Side-chain swaps in a minibinder against a Down syndrome cell adhesion molecule-like protein

A loop phenylalanine, flanked by a second phenylalanine and an isoleucine, marks this site on the Down syndrome cell adhesion molecule-like protein of Trichonephila clavata. Beside this hydrophobic patch run strands bearing serine, glutamine and asparagine side chains. A 63-residue minibinder lays two helices across them.

Target, possibly a single domain: MAVSWFALSMILFTPSLSLNDVPQIGPFNFPGNIDVGMRASVQCAVMTGEPPFQFSWFKDGHKLADPHGISIGNFGDFISNLIISKVDANSNGNYTCKVSNSAGFDERSAVLSVKGVY

Starting binder: SILEDIEKYIQYLIEYVQEAQQRIAAAGDDDDDDDEFFFLQNLLERLIRAFFSVRRKIKAAAQ

Computed backbone of the complex, before any changes:
């Protein structure tokens, strides 16, 4: 009785650990030649895993929940954009995208270096 | 296989469009050209959706 139910539960509740359900972020970099006053954009694109995805953005370890001068937008199921409309010295930093689903998460970071006047 | 070749080609296109969008964003010193940026954004989303569709078909064929 218990053995039969347990065997059926194991068959029906097969773990999907062999599937690529955990998100993976594609290439993630800023251009190297961004001067003060330019617009900077980076796309956090999910290349594997199962939607729905949750996107979070961080700068130097601090979550960007309501950032000034930064636009964060999700497009469809697979992309979150971070757009800095006019970069300045305060834009320098290490930007991290975190993508999660029910199976796990992935993180990618990119350094924005605003070129000074030299 | 044909599906794997298509997958690689779509991935190449995704990377190309990402770079193009970043170049347009960074190279423009006026921002009146948001239509081109938005167009590339939509193209990128469609390419990634197609990438996932092809990957699902590859997984189904391997099972």
């Amino acid at each position: 009785m218990a053995v039969s139910w347990f065997a059926l539960s194991m068959i029906l509740f097969t773990p999907s650990l062999s599937l690529n359900d955990v998100p993976q972020i594609g290439p993630f970099n800023f251009p190297g030649n961004i001067d003060v006053g330019m617009r900077a954009s980076v796309q956090c694109a999910v290349m594997t895993g199962e939607p729905p995805f949750q996107f979070s953005w961080f700068k130097d370890g601090h979550k960007l929940a309501d950032p000034h001068g930064i636009s964060i937008g999700n497009f469809g199921d697979f992309i979150s954009n971070l757009i800095i409309s006019k970069v300045d010295a305060n834009s320098n930093g290490n930007y991290t995208c975190k993508v999660s689903n029910s199976a796990g998460f992935d993180e990618r970071s990119a350094v924005l270096s605003v070129k000074g006047v030299y | 296989s044909i599906l794997e070749d298509i997958e690689k080609y779509i991935q190449y296109l995704i990377e190309y469009v990402q770079e193009a969008q970043q170049r347009i964003a960074a190279a423009g010193d006026d921002d009146d050209d948001d239509d081109e940026f938005f167009f590339l954004q939509n193209l990128l989303e469609r390419l990634i959706r197609a990438f996932f569709s092809v990957r699902r078909k590859i997984k189904a064929a391997a099972q």

All structures and verdicts here come from computed models of the interface, not from measurement. Each mutant is made from, and compared with, the template, meaning the best design so far. Swaps are always in the binder, and residues in three-letter form belong to the target unless marked as the binder's.

Mutant 1. Alanine 25 goes to aspartate, alanine 26 to glycine, aspartate 31 to serine and isoleucine 48 to valine. Both alanines graze Arg39, position 31 has no lasting partner, and the isoleucine rests against Phe78 and Ile79. The set is predicted to be neutral and is not kept. The new aspartate pairs with Arg39 and hydrogen-bonds to Ser41, while the valine trades Phe78 for Ala45. The first helix loses contacts with Gln43 and Met47, so gains and losses may cancel.

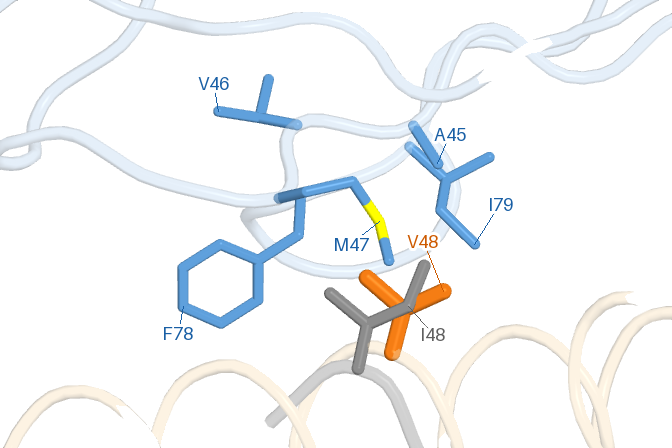
Isoleucine 48 to valine near target Ala45, Phe78 and Ile79, with the old side chain gray, the new one orange and target residues blue. Only one of the repeated predictions is pictured each time, with dashes for its possible hydrogen bonds; the description keeps to bonds found in a majority of the models.

Mutant 2. Phenylalanine 52, on the second helix, goes to histidine. The original ring lies against Val46 through Gly49 and against Phe78. The swap brings a large predicted gain, and this mutant becomes the template. Histidine still touches Met47, Thr48 and Phe78, and adds a hydrogen bond to the Val46 backbone. A compact polar ring probably suits this spot because it can satisfy exposed backbone while retaining the packing.

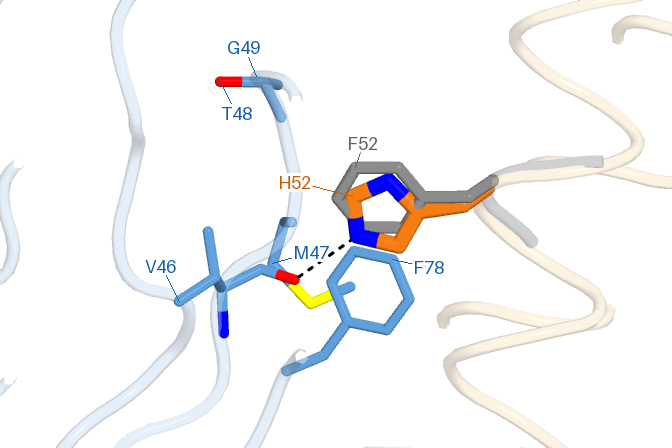
Phenylalanine 52 to histidine beside target Val46, Met47, Thr48, Gly49 and Phe78.

Mutant 3. Glutamine 21 goes to methionine, phenylalanine 37 to tyrosine, glutamine 41 to leucine and glutamate 45 to aspartate. In that order, the old residues bond to Gln43, cover Ser41 and Ile83, meet Phe75 and Asn81, and lean on Gly76 and Ile79. The mutant outperforms the template in silico and replaces it. Tyrosine keeps the ring contacts and hydrogen-bonds to Ser41, Gln43 and Asn81. Leucine settles against Phe75 and Ile79, methionine against Gln43, and aspartate against Phe75. A hydroxyl among polar groups and a leucine on the hydrophobic patch both make chemical sense, but neither swap is tested alone.

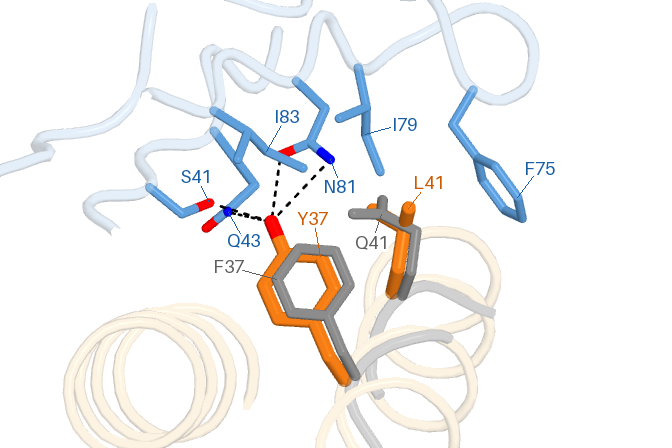
Phenylalanine 37 to tyrosine and glutamine 41 to leucine among target Ser41, Gln43, Phe75, Ile79, Asn81 and Ile83.

Mutant 4. Arginine 55, which lies against Thr48 late in the second helix, goes to serine. The modelled interaction is essentially unchanged, and the template stays. Serine no longer reaches the target, while binder His52 picks up a bond to the Met47 backbone. The arginine's contact seems dispensable.

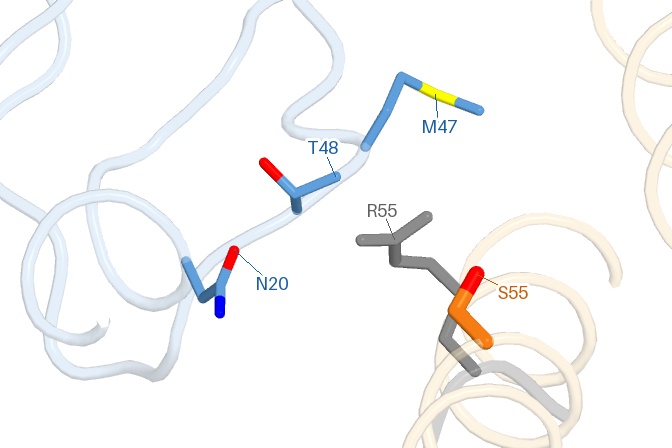
Arginine 55 to serine near target Asn20, Met47 and Thr48.

Mutant 5. Glutamine 22, on the first helix, goes to asparagine. The glutamine bonds to the Asn29 backbone and touches Pro31. The modelled interaction gets stronger, and the swap is carried forward. Asparagine preserves those contacts and adds hydrogen bonds to the Ser41 backbone and to Gln43, while binder Glu15 regains contact with Pro27. The shorter side chain apparently places its amide better between the target's loop and strand.

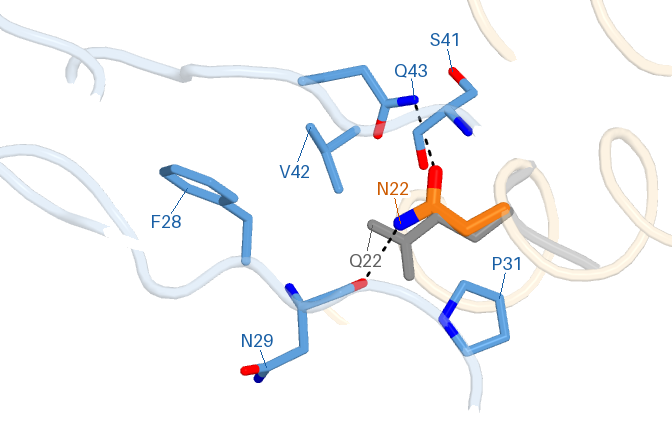
Glutamine 22 to asparagine amid target Asn29, Pro31, Ser41 and Gln43.

Mutant 6. Asparagine 42, with no consistent partner in this template, goes to arginine. The two designs are level by the score, so asparagine remains. Arginine reaches Phe75, but extra contact at the rim of the patch appears to add little.

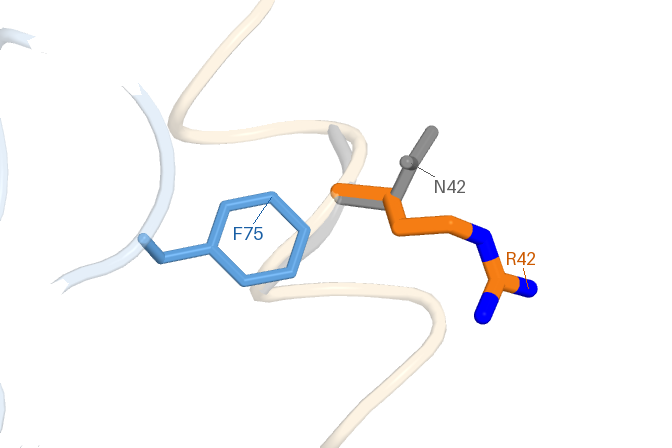
Asparagine 42 to arginine beside target Phe75.

Mutant 7. Glutamate 15 goes to aspartate, glutamine 18 to glutamate, tyrosine 37 to leucine and lysine 59 to phenylalanine. The old residues respectively touch Pro27, bond to the Gln43 backbone, bond to Ser41 and Asn81 while covering Ile83, and pair with Asp21. A large predicted loss follows, and the set is discarded. Neither new acid holds the target, leucine retains only Ile83, and phenylalanine meets Leu19 in place of the salt bridge. Binder Asn22 also loses its bond to Gln43. The stripping of polar contacts is a likely cause, though the blame cannot be divided among the swaps.

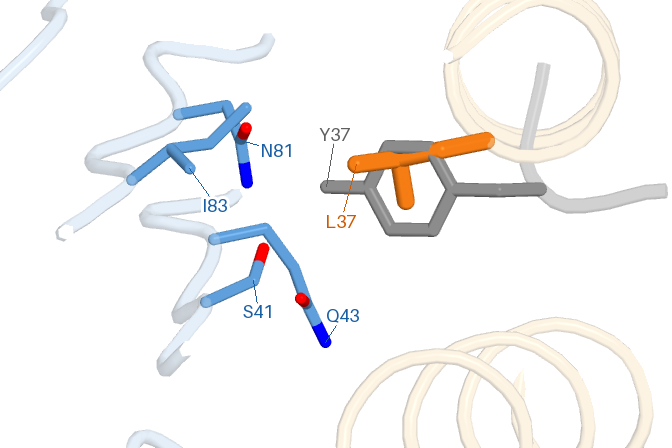
Tyrosine 37 to leucine near target Ser41, Gln43, Asn81 and Ile83.

Mutant 8. Lysine 59, which forms a salt bridge with Asp21 near the binder's end, goes to arginine. This is predicted to be neutral, and lysine is retained. Arginine makes the same bridge, suggesting that either positive side chain serves.

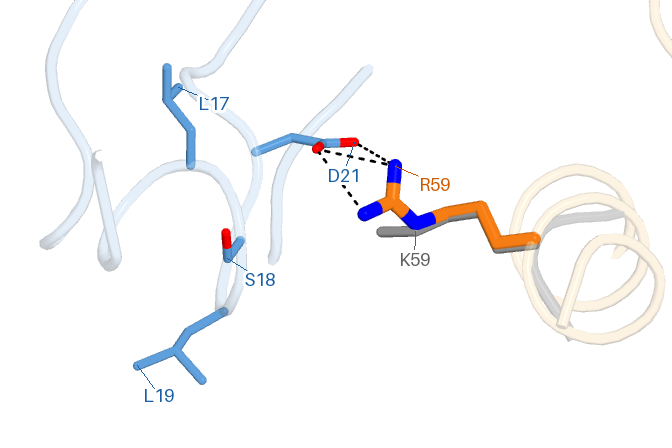
Lysine 59 to arginine near target Leu19 and Asp21.

Mutant 9. Alanine 60, which has no regular contact with the target, goes to glutamate. No gain or loss is predicted, and the template stands. Glutamate finds no partner either, so its charge presumably faces solvent.

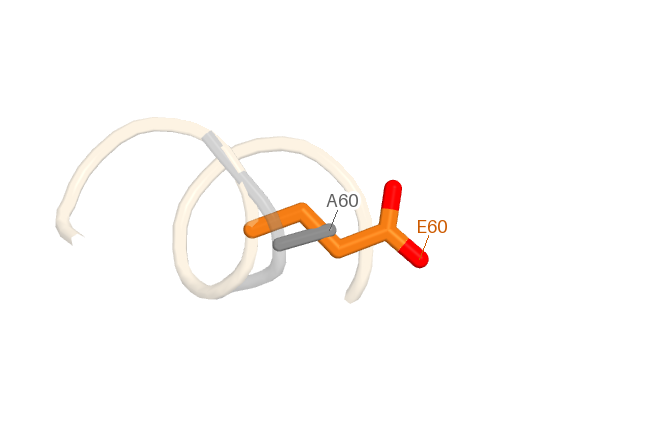
Alanine 60 to glutamate, with no target residue close enough to draw.

Mutant 10. Histidine 52 goes to tryptophan. The histidine bonds to the Val46 backbone and nestles against Met47, Thr48 and Phe78. The mutant is far inferior by the score and is dropped. Tryptophan touches Thr48, Pro51 and Phe78, but gives up Met47 and the backbone bond. It too has a ring NH, yet its bulk probably keeps that group from reaching the same place. Together with the phenylalanine result, this suggests that both size and polarity matter here.

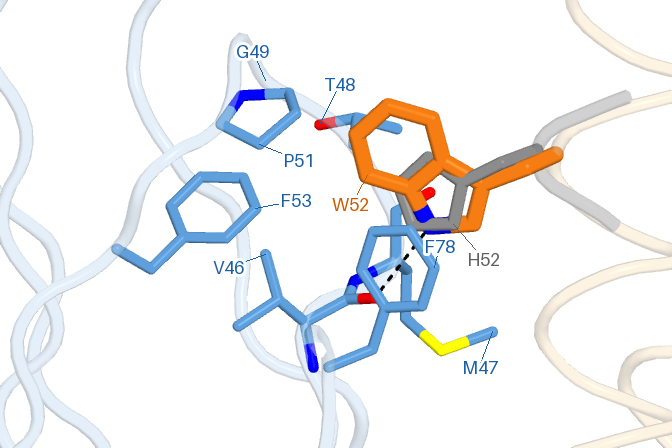
Histidine 52 to tryptophan near target Val46, Met47, Thr48, Pro51 and Phe78.

Mutant 11. Phenylalanine 51, resting on Met47, goes to histidine. It performs on a par with the template in silico and is not adopted. The new ring stays on Met47 and bonds to its backbone, and binder His52 gains backbone bonds to Met47 and Gly49. Why these additions bring no benefit is unclear from the contacts.

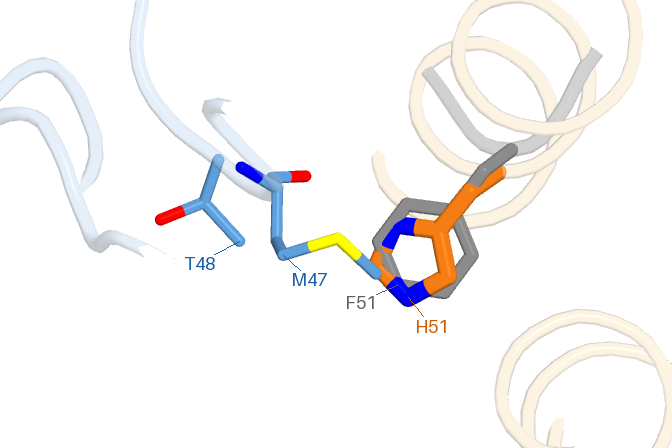
Phenylalanine 51 to histidine beside target Met47 and Thr48.

Mutant 12. Alanine 26, near the end of the first helix, goes to phenylalanine. The alanine only brushes Ile34, Met38 and Arg39. The swap is predicted to be deleterious, and alanine stays. The ring merely skims Arg39, while binder Glu15 loses Pro27 and binder Tyr37 loses its bond to Ser41. The added bulk may shift the binder without earning a firm contact of its own.

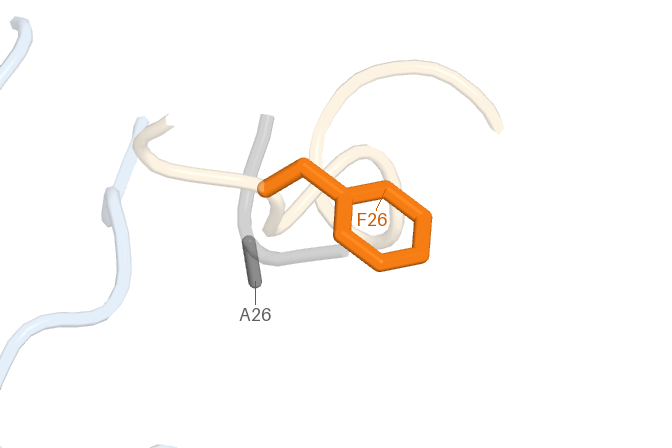
Alanine 26 to phenylalanine, with the old binder laid onto the new pose and no target residue close enough to draw.

Mutant 13. Aspartate 5, early in the first helix and without a target partner, goes to alanine. The predicted effect is negligible, and the template is unchanged. Alanine is equally unengaged, as expected for a position outside the interface.

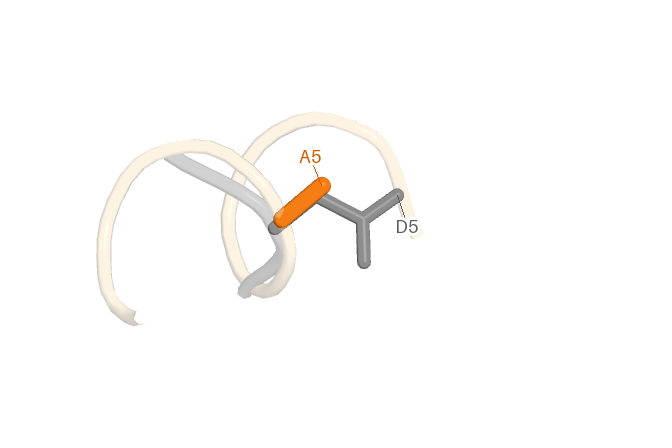
Aspartate 5 to alanine, with no target residue near enough to show.

Mutant 14. Aspartate 29, in the loop between the helices, goes to asparagine. The aspartate makes no persistent contact. By the score the result is a tie, so the swap is left out. Asparagine hydrogen-bonds to Arg39, but a bond from a probably flexible, exposed loop may be worth little.

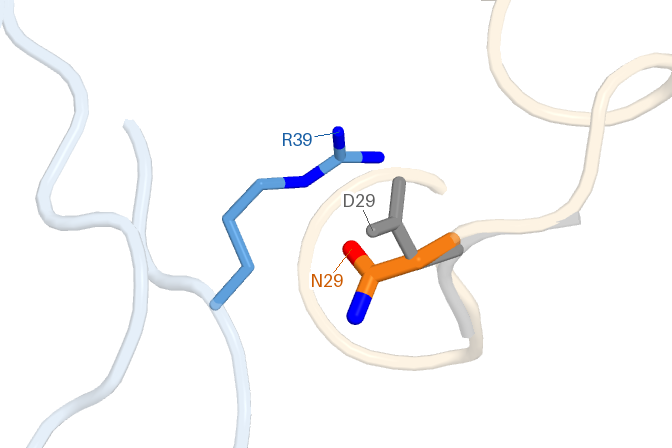
Aspartate 29 to asparagine beside target Arg39.

Mutant 15. Arginine 55, lying along Thr48, goes to asparagine. The modelled interaction holds steady, and arginine remains. Asparagine only just reaches Thr48, and binder His52 again bonds to the Met47 backbone. As with serine, a shorter side chain appears to cost nothing here.

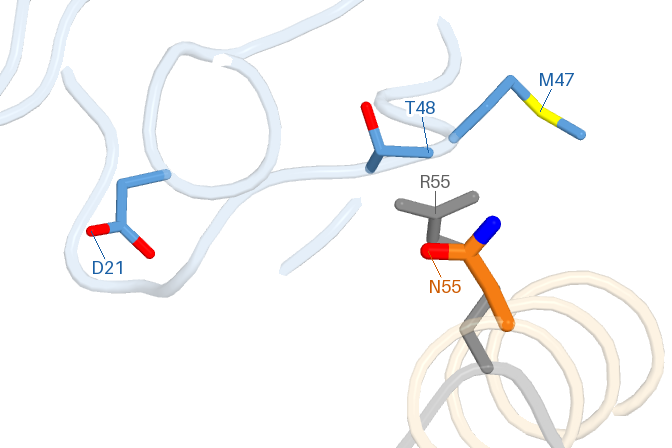
Arginine 55 to asparagine near target Asp21, Met47 and Thr48.

Mutant 16. Glycine 28, a loop residue in glancing contact with Arg39, goes to alanine. The change is predicted to be neutral and is not taken up. Alanine touches Arg39 just as lightly, so the methyl group seems neither to help nor to clash.

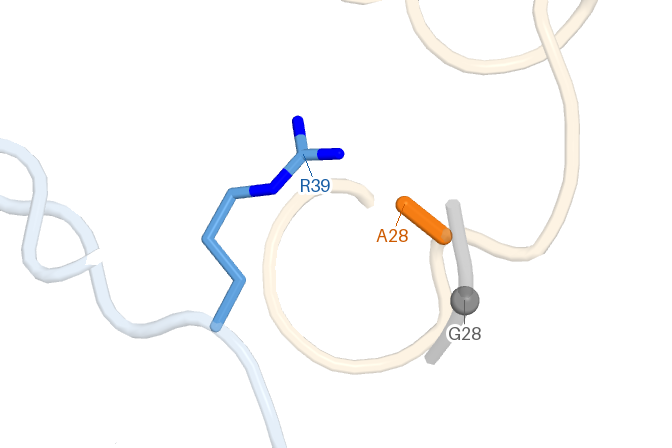
Glycine 28 to alanine near target Arg39.

Mutant 17. Glutamine 11 goes to tyrosine, glutamate 15 to tryptophan, tyrosine 37 to serine and aspartate 45 to leucine. In order, the old residues graze Met47, touch Pro27, engage Ser41, Asn81 and Ile83, and skirt Phe75, Gly76 and Ile79. This mutant underperforms heavily in silico, and the template stays. The new tyrosine meets Met47 and leucine spreads over Phe75, Gly76, Phe78 and Ile79, but tryptophan hardly reaches Pro27 and serine holds nothing. The bonds from binder Ala25 and Asp34 to Arg39 also vanish. Loss of the tyrosine at 37 is a plausible cause, as in mutant 7, although both mutants also alter position 15 and others.

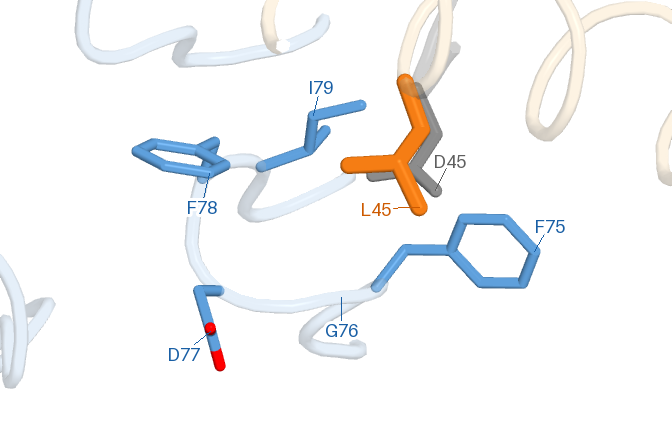
Aspartate 45 to leucine against target Phe75, Gly76, Phe78 and Ile79.

Mutant 18. Arginine 23, on the first helix and only lightly touching Pro31, goes to serine. The modelled interaction is neither stronger nor weaker, and arginine is kept. Serine makes the same faint contact, so the long charged side chain seems to contribute little.

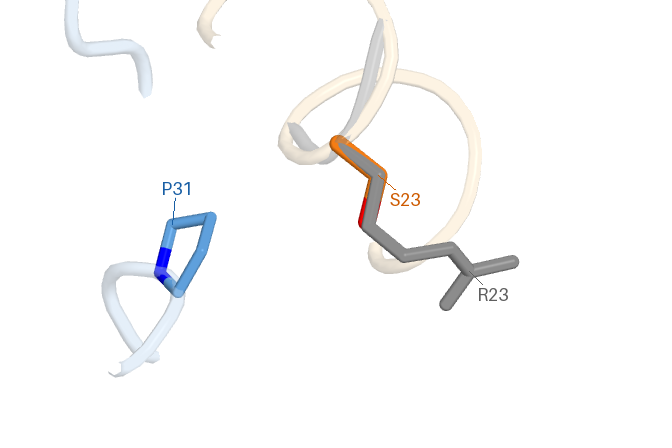
Arginine 23 to serine beside target Pro31.

The best design overall is mutant 5, which is far superior to the start by the score and has a confidently predicted interface. It carries binder Met21, Asn22, Tyr37, Leu41, Asp45 and His52.

Final binder: SILEDIEKYIQYLIEYVQEAMNRIAAAGDDDDDDDEYFFLLNLLDRLIRAFHSVRRKIKAAAQ

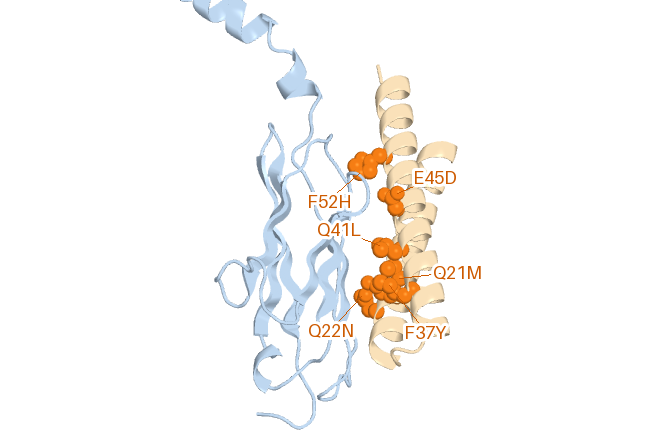
The final complex, with the target pale blue, the binder pale orange and side chains that differ from the start as orange spheres.

Against this target, the predictions favor a hydrophobic core bordered by well-fitted hydrogen bonds. The best-supported choices are histidine at binder position 52, bonding to the Val46 backbone beside Phe78, and asparagine at 22, linking Asn29, Ser41 and Gln43. Tyrosine at 37, which spans Ser41, Asn81 and Ile83, also appears favored, although it changes only alongside other swaps. Aliphatic side chains at 41, 44 and 48 cover the patch around Phe75, Phe78 and Ile79. At the edges, the model pairs an acid at 34 with Arg39 and basic residues at 56 and 59 with Glu50 and Asp21.

Binder positions 5, 23, 28, 29, 42, 51, 55 and 60 tolerate the swaps tried without predicted benefit, so an added contact is not necessarily an improvement. The predictions argue against tryptophan or phenylalanine at 52, a bulky ring at 26, and combinations that remove the tyrosine at 37 along with other polar contacts.